Student: The target is an ANTAR domain-containing protein, and its helical site puts greasy methionines beside charged side chains of both signs. How does a binder cover the nonpolar surface while accommodating the charges?

The target sequence is MELDQSGAAGAEVSVEERAEEQKLIRRLQLMMNMVMQVIAQDASLTVDDASQMIADSRKAALAMFPGKELAYDLIWKPRFQRLMRERFRIM

The starting minibinder, 88 residues long, is LEGDKAFLIAAIADPNLTLQMVRKLLRKMFKLAVNAIEELKEGGVSEERKKELRDFMDFLAEQFEKLAPRMKEAQKKEALEEATGVPN

Predicted complex (target, then binder):
């Protein structure tokens, strides 16, 4: 769960909108964690398969949760890059 | 859309779900989500069809939530098999 540190802006966003945003973030986290676990644990996965899965998952995630591009790029993109380096030693 | 829903419901409920099957399901679900959004953006799509596509997107989100615990179950089964050296 990611909390918005600009809490003073809460006057611009209703409690219902904040709760819905948190729900969307939770769903995104769940989806991305599943992808990361598959990449980490599926021994048959090639680097090309993993790269394609990451690309497909990003496209699908942002389509399902529009407006979450910044959060995705700050949270998940570096984690996927690190996972790929560790799993496949690509730099 | 209705065939894809039935397939996903059955596949995610499969008692013998493996991590390899989860990988294939995730990729299919991601493809379906992208295809649905691309159609939703097309001009000339009826309001009835738009509702079907939005409902399908909500369905997919629910299936991702249902798949997560099944993946954890598959991970535990594979870890147990590795520890004992005997497939389930």
């Amino acid at each position: 769960m990611e909390l918005d540190q600009s809490g003073a802006a809460g006057a611009e966003v209703s409690v219902e909108e904040r709760a819905e945003e948190q729900k969307l973030i939770r769903r995104l986290q769940l989806m991305m964690n599943m992808v990361m676990q598959v990449i980490a644990q599926d021994a048959s996965l090639t680097v090309d398969d993993a790269s394609q899965m990451i690309a497909d998952s990003r496209k699908a995630a942002l389509a399902m949760f529009p407006g979450k591009e910044l959060a995705y790029d700050l949270i998940w993109k570096p984690r996927f890059q690190r996972l790929m380096r560790e799993r496949f030693r690509i730099m | 859309l209705e065939g894809d829903k039935a397939f996903l419901i059955a596949a995610i409920a499969d008692p013998n779900l493996t991590l390899q099957m989860v990988r294939k399901l995730l990729r299919k679900m991601f493809k379906l989500a992208v295809n649905a959004i691309e159609e939703l953006k097309e001009g000339g799509v009826s309001e009835e069809r738009k509702k079907e596509l939005r409902d399908f997107m909500d369905f997919l989100a629910e299936q991702f939530e249902k798949l997560a615990p099944r993946m954890k179950e598959a991970q535990k089964k594979e870890a147990l098999e590795e520890a004992t050296g005997v497939p389930n």

Tutor: Each trial tests that against the template, meaning the best design so far. Every structure is predicted, and every binding outcome is inferred from those models rather than measured.

Student: What does K31R/A61G do? Binder Lys31, on helix 2, has no steady contact, while Ala61, on helix 3, rests against target Arg27.

Tutor: The pair is predicted to boost binding greatly and becomes the template. Arg31 also lacks a steady partner, Gly61 only grazes Arg27, and binder Leu19 now meets target Gln41. These contacts don't explain so large a gain, and neither replacement can be credited alone.

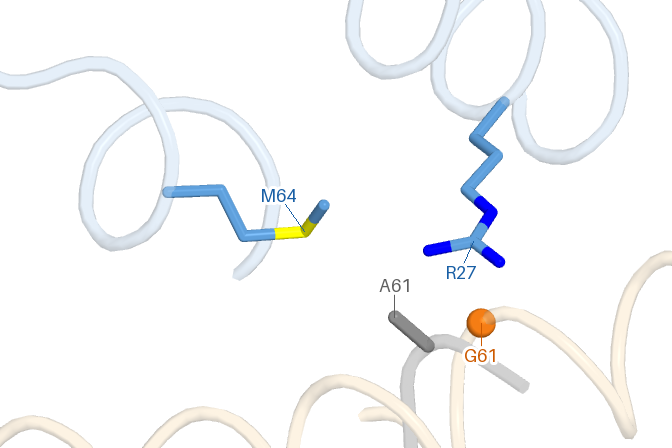
A61G near target Arg27 and Met64, with the old side chain gray, the new orange and target residues blue. Here and below, any dashes link polar atoms that lie close in one sampled model; the text counts only contacts that most of the models share.

Student: And E38D? Binder Glu38 just brushes target Lys59.

Tutor: It scores below the template. Aspartate keeps the charge but has no steady contact, probably because it is one carbon shorter.

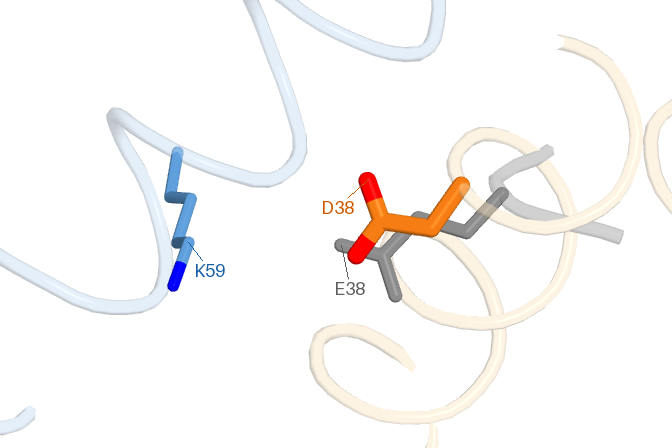
E38D beside target Lys59.

Student: In L26S/F64L, binder Leu26 starts against target Met34 and Met53, and Phe64 against target Met31 and Met34. What follows?

Tutor: This is predicted to diminish binding sharply. Ser26 hardly reaches its methionines, whereas Leu64 keeps both of its own and adds target Arg27 and Leu30. That suggests the small, polar serine is the costlier replacement.

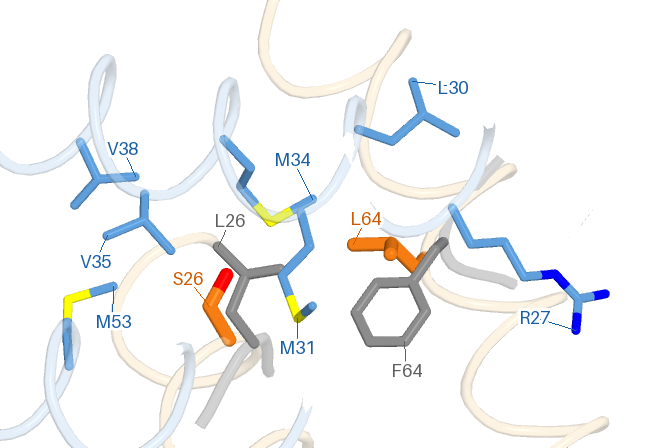
L26S/F64L among target Met31, Met34 and Met53.

Student: What about E62Q/F64I? Binder Glu62 skims target Arg27, and Phe64 has the same methionine partners.

Tutor: The variant scores level with the template, which stays. Gln62 remains peripheral, and Ile64 touches target Leu30 and Met31, so another sizeable nonpolar side chain apparently serves.

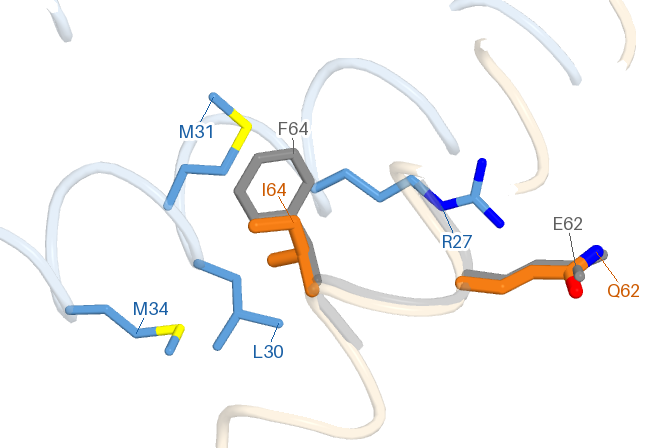
E62Q/F64I with target Arg27, Leu30, Met31 and Met34.

Student: Binder Leu19 leans on target Gln41. How does L19I fare?

Tutor: Predicted binding is essentially unchanged. Ile19 meets target Asp42 instead. Elsewhere, added packing on target Met64 may offset lost salt bridges to target Asp49 and Asp56.

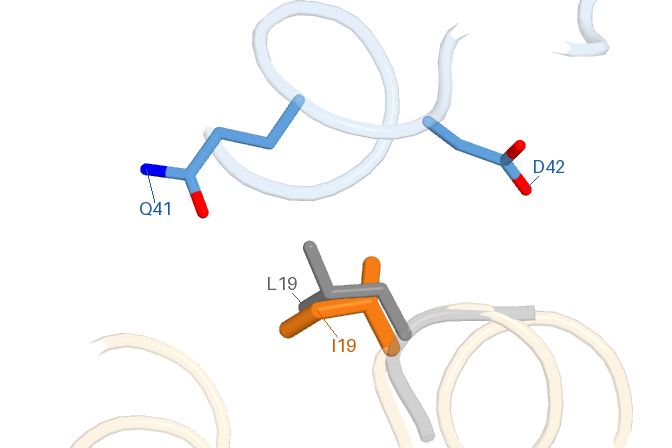
L19I beside target Gln41 and Asp42.

Student: Q75Y replaces a binder glutamine that hydrogen-bonds to target Gln37 and Gln41. What happens?

Tutor: It scores far below the template. Tyr75 makes neither bond and scarcely meets Gln41, while binder Phe64 loses target Met34. The rigid ring probably cannot place a polar group where the flexible amide does.

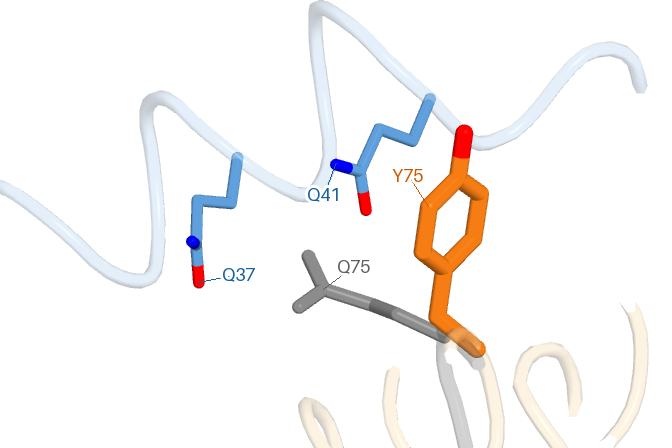
Q75Y facing target Gln37 and Gln41.

Student: And L19T/M71I? Binder Leu19 touches target Gln41, and Met71 lies against target Met34 and Gln37.

Tutor: The result is about a tie, so neither replacement is kept. Ile71 retains both partners and adds target Val38, while Thr19 only grazes target Asp42. Both positions seem to have some latitude.

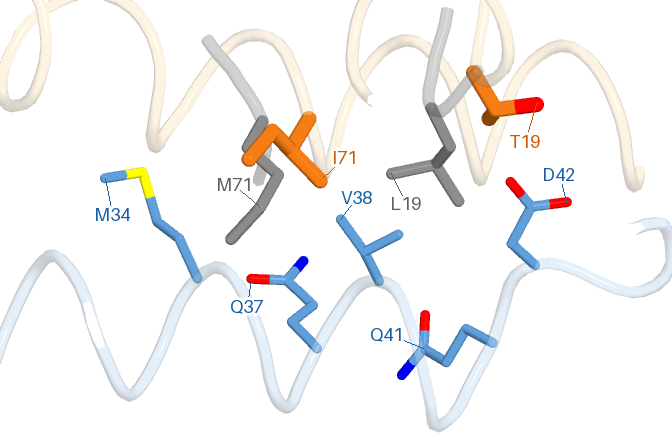
L19T/M71I with target Met34, Gln37, Val38, Gln41 and Asp42.

Student: Binder Val34 contacts target Lys59 and Ala60, and Ile37 contacts target Ala63 and Met64. What does V34A/I37V do?

Tutor: It scores above the template, and both replacements carry forward. Ala34 sits against target Asp56 and Lys59, and Val37 keeps Ala63. Farther along, binder Arg27 gains target Leu45, while binder Arg23 trades its salt bridge with target Asp42 for packing. Smaller side chains may let helix 2 settle differently, though their separate effects are unknown.

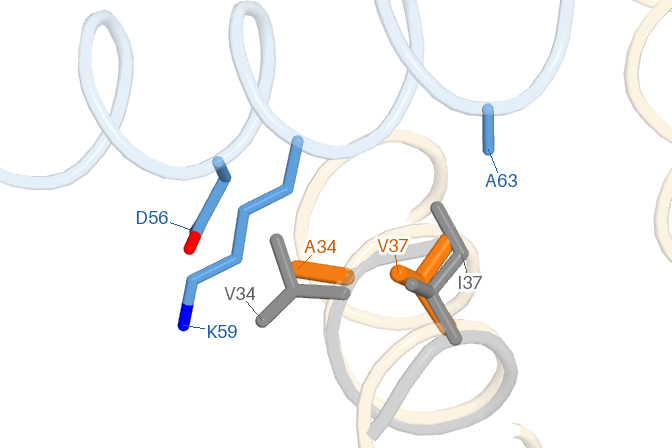
V34A/I37V near target Asp56, Lys59 and Ala63, with the old binder laid onto the new pose.

Student: In this template, binder Arg31 forms a salt bridge with target Asp56. What about R31G?

Tutor: That is predicted to diminish binding. Glycine leaves only a faint contact with Asp56. Losing the charge pair is a likely cause, and glycine also tends to destabilize helices.

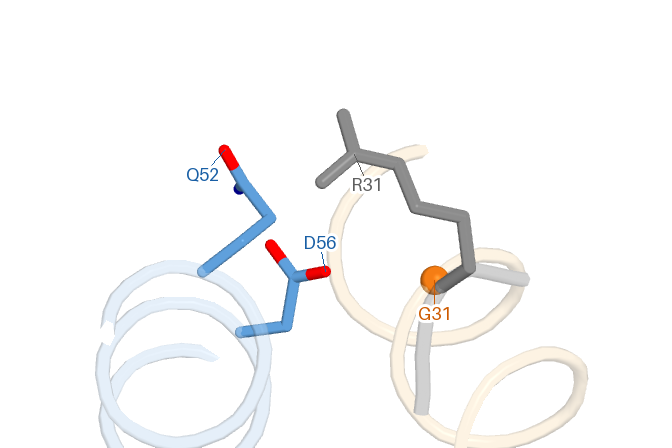
R31G beside target Gln52 and Asp56.

Student: R31K/M57L changes that same arginine, plus binder Met57, which touches target Met64. How does it compare?

Tutor: It scores about the same and is set aside. Lys31 keeps the salt bridge and Leu57 keeps the methionine contact, suggesting that either positive residue can pair with target Asp56.

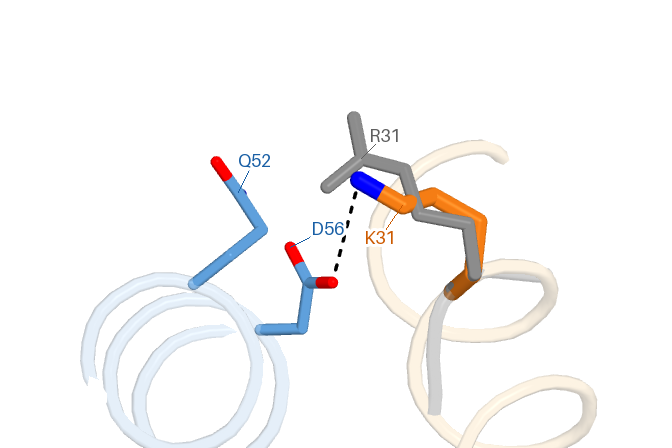
R31K beside target Gln52 and Asp56.

Student: What of G61E/F64V? Binder Gly61 lightly touches target Arg27 and Met64, while Phe64 covers target Met31, Met34 and Met64.

Tutor: This pair scores far below the template. The prediction cannot place the binder reliably, so there are no new contacts to interpret. Glutamate might crowd the interface, or valine might be too short for the methionines.

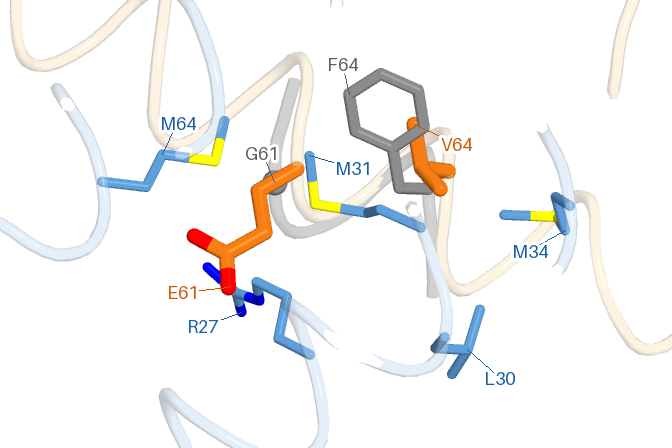
G61E/F64V laid onto the template's pose, near target Arg27, Met31, Met34 and Met64.

Student: Binder Phe30 spans target Met31, Val35, Met53, Asp56, Ser57 and Ala60, and Ala34 meets target Asp56 and Lys59. What comes of F30T/A34N?

Tutor: The replacements are predicted to diminish binding. Thr30 retains only Asp56, although Asn34 hydrogen-bonds to the target backbone at Asp56 and Ala60. Those bonds seemingly fail to repay the lost nonpolar packing.

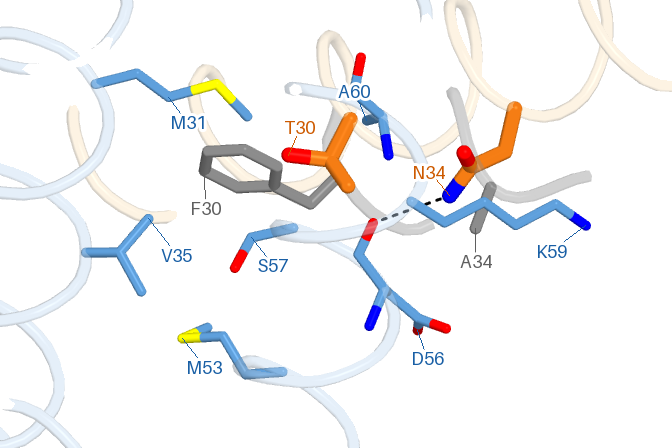
F30T/A34N with target Met31, Val35, Met53, Asp56 and Ala60.

Student: And F64Q/E65Y? Binder Phe64 lies on the target methionines, and Glu65 forms a salt bridge with target Arg27.

Tutor: The variant scores far below the template, and its bound arrangement is uncertain. Removing a nonpolar contact and a charge pair together is plausibly costly, but their shares cannot be separated.

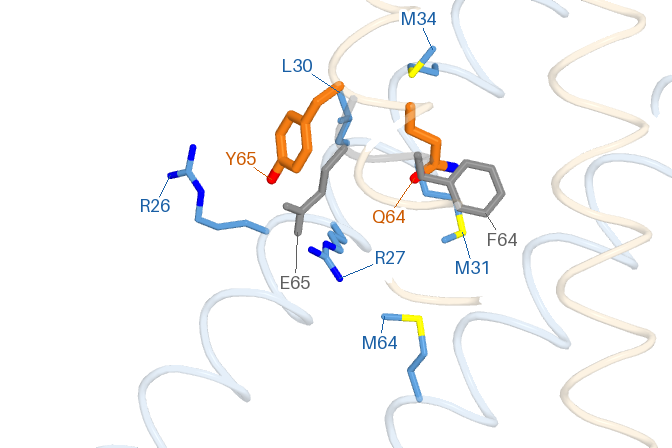
F64Q/E65Y near target Arg27, Met31, Met34 and Met64.

Student: How does A34Y do, given that binder Ala34 sits against target Asp56 and Lys59?

Tutor: It is predicted to diminish binding. Tyr34 touches only Lys59, and binder Arg27 loses target Leu45 and its salt bridge to target Asp49. The bulky ring probably shifts the helix, disturbing contacts two turns away.

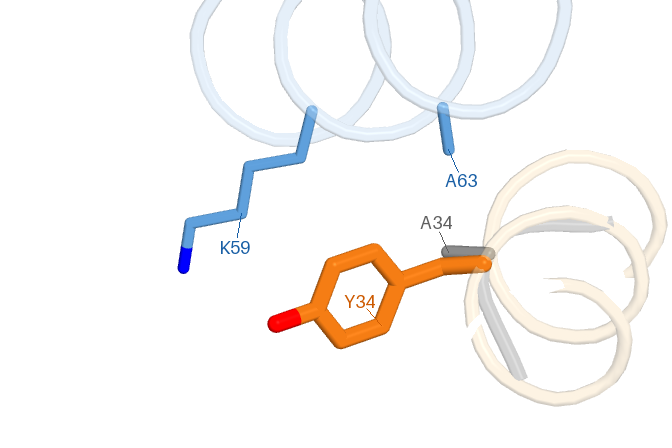
A34Y near target Lys59 and Ala63, with the old binder laid onto the new pose.

Student: What about F30L? Binder Phe30 covers that patch around target Met31, Val35 and Met53.

Tutor: Leucine is predicted to boost binding, and it joins the template. It keeps those partners and target Ser57. Binder Leu26 gains target Val35 and Met53, and binder Asp58 gains a salt bridge with target Arg27. A smaller side chain that is still nonpolar may let its neighbors fit more closely.

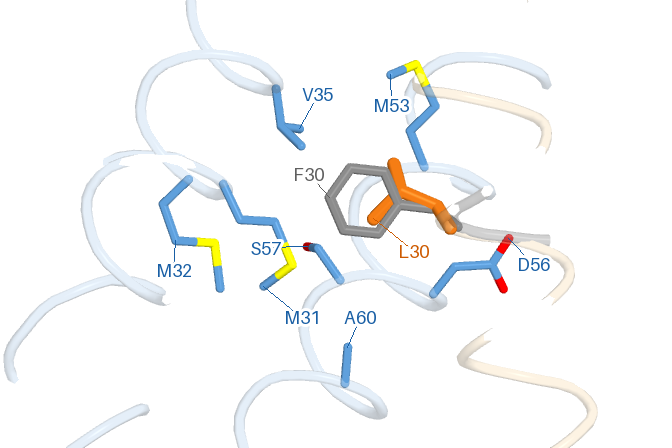
F30L among target Met31, Val35, Met53 and Ser57.

Student: Binder Asp58 now pairs with target Lys23 and Arg27, while Glu65 pairs with that arginine and touches target Leu30. What does D58E/E65Q change?

Tutor: Predicted binding holds steady, and the template stays. Glu58 keeps both salt bridges but approaches the like charge of target Glu20. Gln65 keeps its packing and hydrogen-bonds to the arginine, which may substitute for the charge pair.

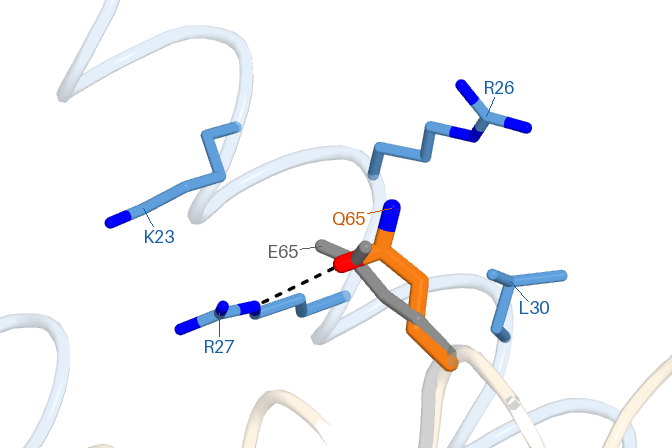
E65Q near target Lys23, Arg27 and Leu30.

Student: And L26K/M71R? Binder Leu26 contacts target Met34, Val35 and Met53, and Met71 contacts target Met34 and Gln37.

Tutor: Together they are predicted to diminish binding severely. No dependable pose emerges, so contacts offer no explanation. A reasonable inference is that burying charges against nonpolar surface costs too much, since they must shed water.

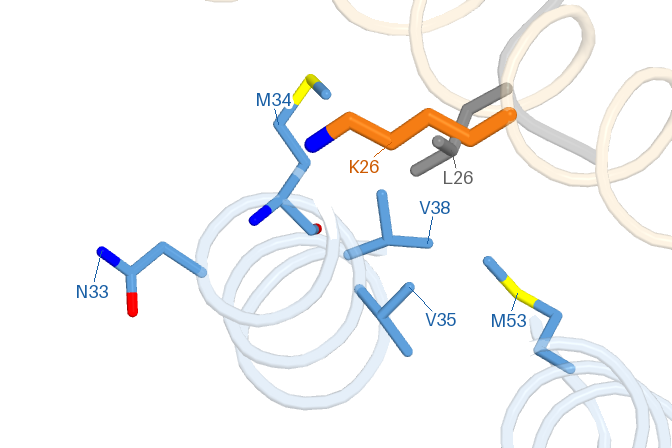
L26K laid onto the template's pose, near target Met34, Val35 and Met53.

Student: What does F64L do alone, with binder Phe64 resting on target Met31 and Met34?

Tutor: It scores on a par with the template, so phenylalanine remains. Leu64 holds both methionines, implying that the ring is dispensable. This also supports suspecting serine in L26S/F64L, although the template differs.

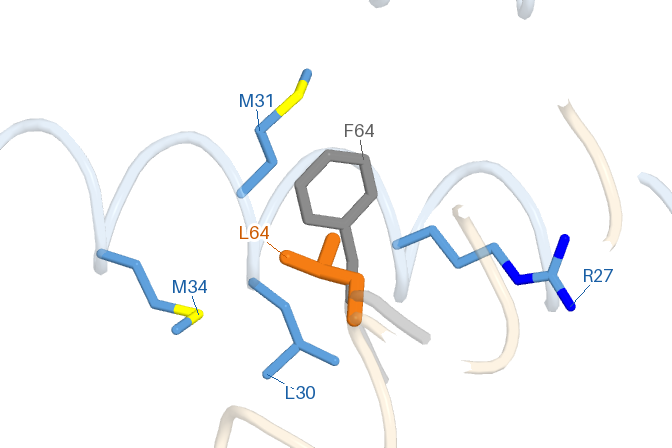
F64L with target Arg27, Leu30, Met31 and Met34.

Student: Binder Arg31 touches target Gln52 and pairs with target Asp56, while Glu38 now pairs with target Lys59. How does R31T/E38I fare?

Tutor: It scores far below the template. Thr31 hardly reaches Asp56, and Ile38 has no steady partner. Losing both salt bridges is the likely reason, consistent with R31G and E38D.

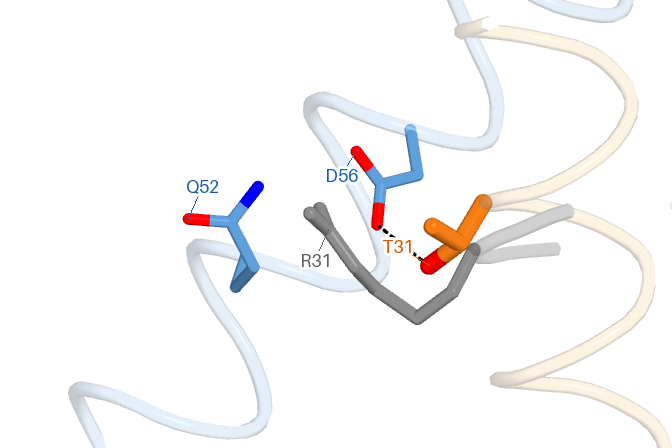
R31T beside target Gln52 and Asp56.

Student: Which design is best overall?

Tutor: The one carrying F30L/K31R/V34A/I37V/A61G, which scores far above the start and has a confidently predicted interface.

Its sequence is LEGDKAFLIAAIADPNLTLQMVRKLLRKMLRLAANAVEELKEGGVSEERKKELRDFMDFLGEQFEKLAPRMKEAQKKEALEEATGVPN

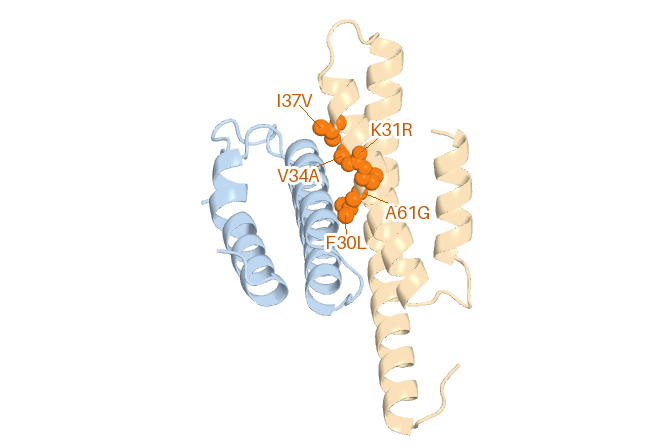
The final complex, with the target pale blue, the binder pale orange and side chains that differ from the start as orange spheres.

Student: So what does this target want from a binder?

Tutor: The predictions favor a nonpolar center, with binder positions 26, 30, 64 and 71 covering target Met31, Met34, Val35 and Met53. Leucine suits 26 and 30. Phenylalanine, leucine or isoleucine serves at 64, and methionine or isoleucine at 71. Compact residues are favored at binder 34, 37 and 61, though those gains come from paired replacements.

Around that center, the models favor matched polar partners: arginine or lysine at binder 31 for target Asp56, glutamate at 38 for target Lys59, and glutamine at 75 for target Gln37. Target Arg27 is met by an acid at binder 58 and glutamate or glutamine at 65. They disfavor polar or charged side chains in the center, tyrosine at binder 34 or 75, and replacements that leave the target's bordering charges without a partner.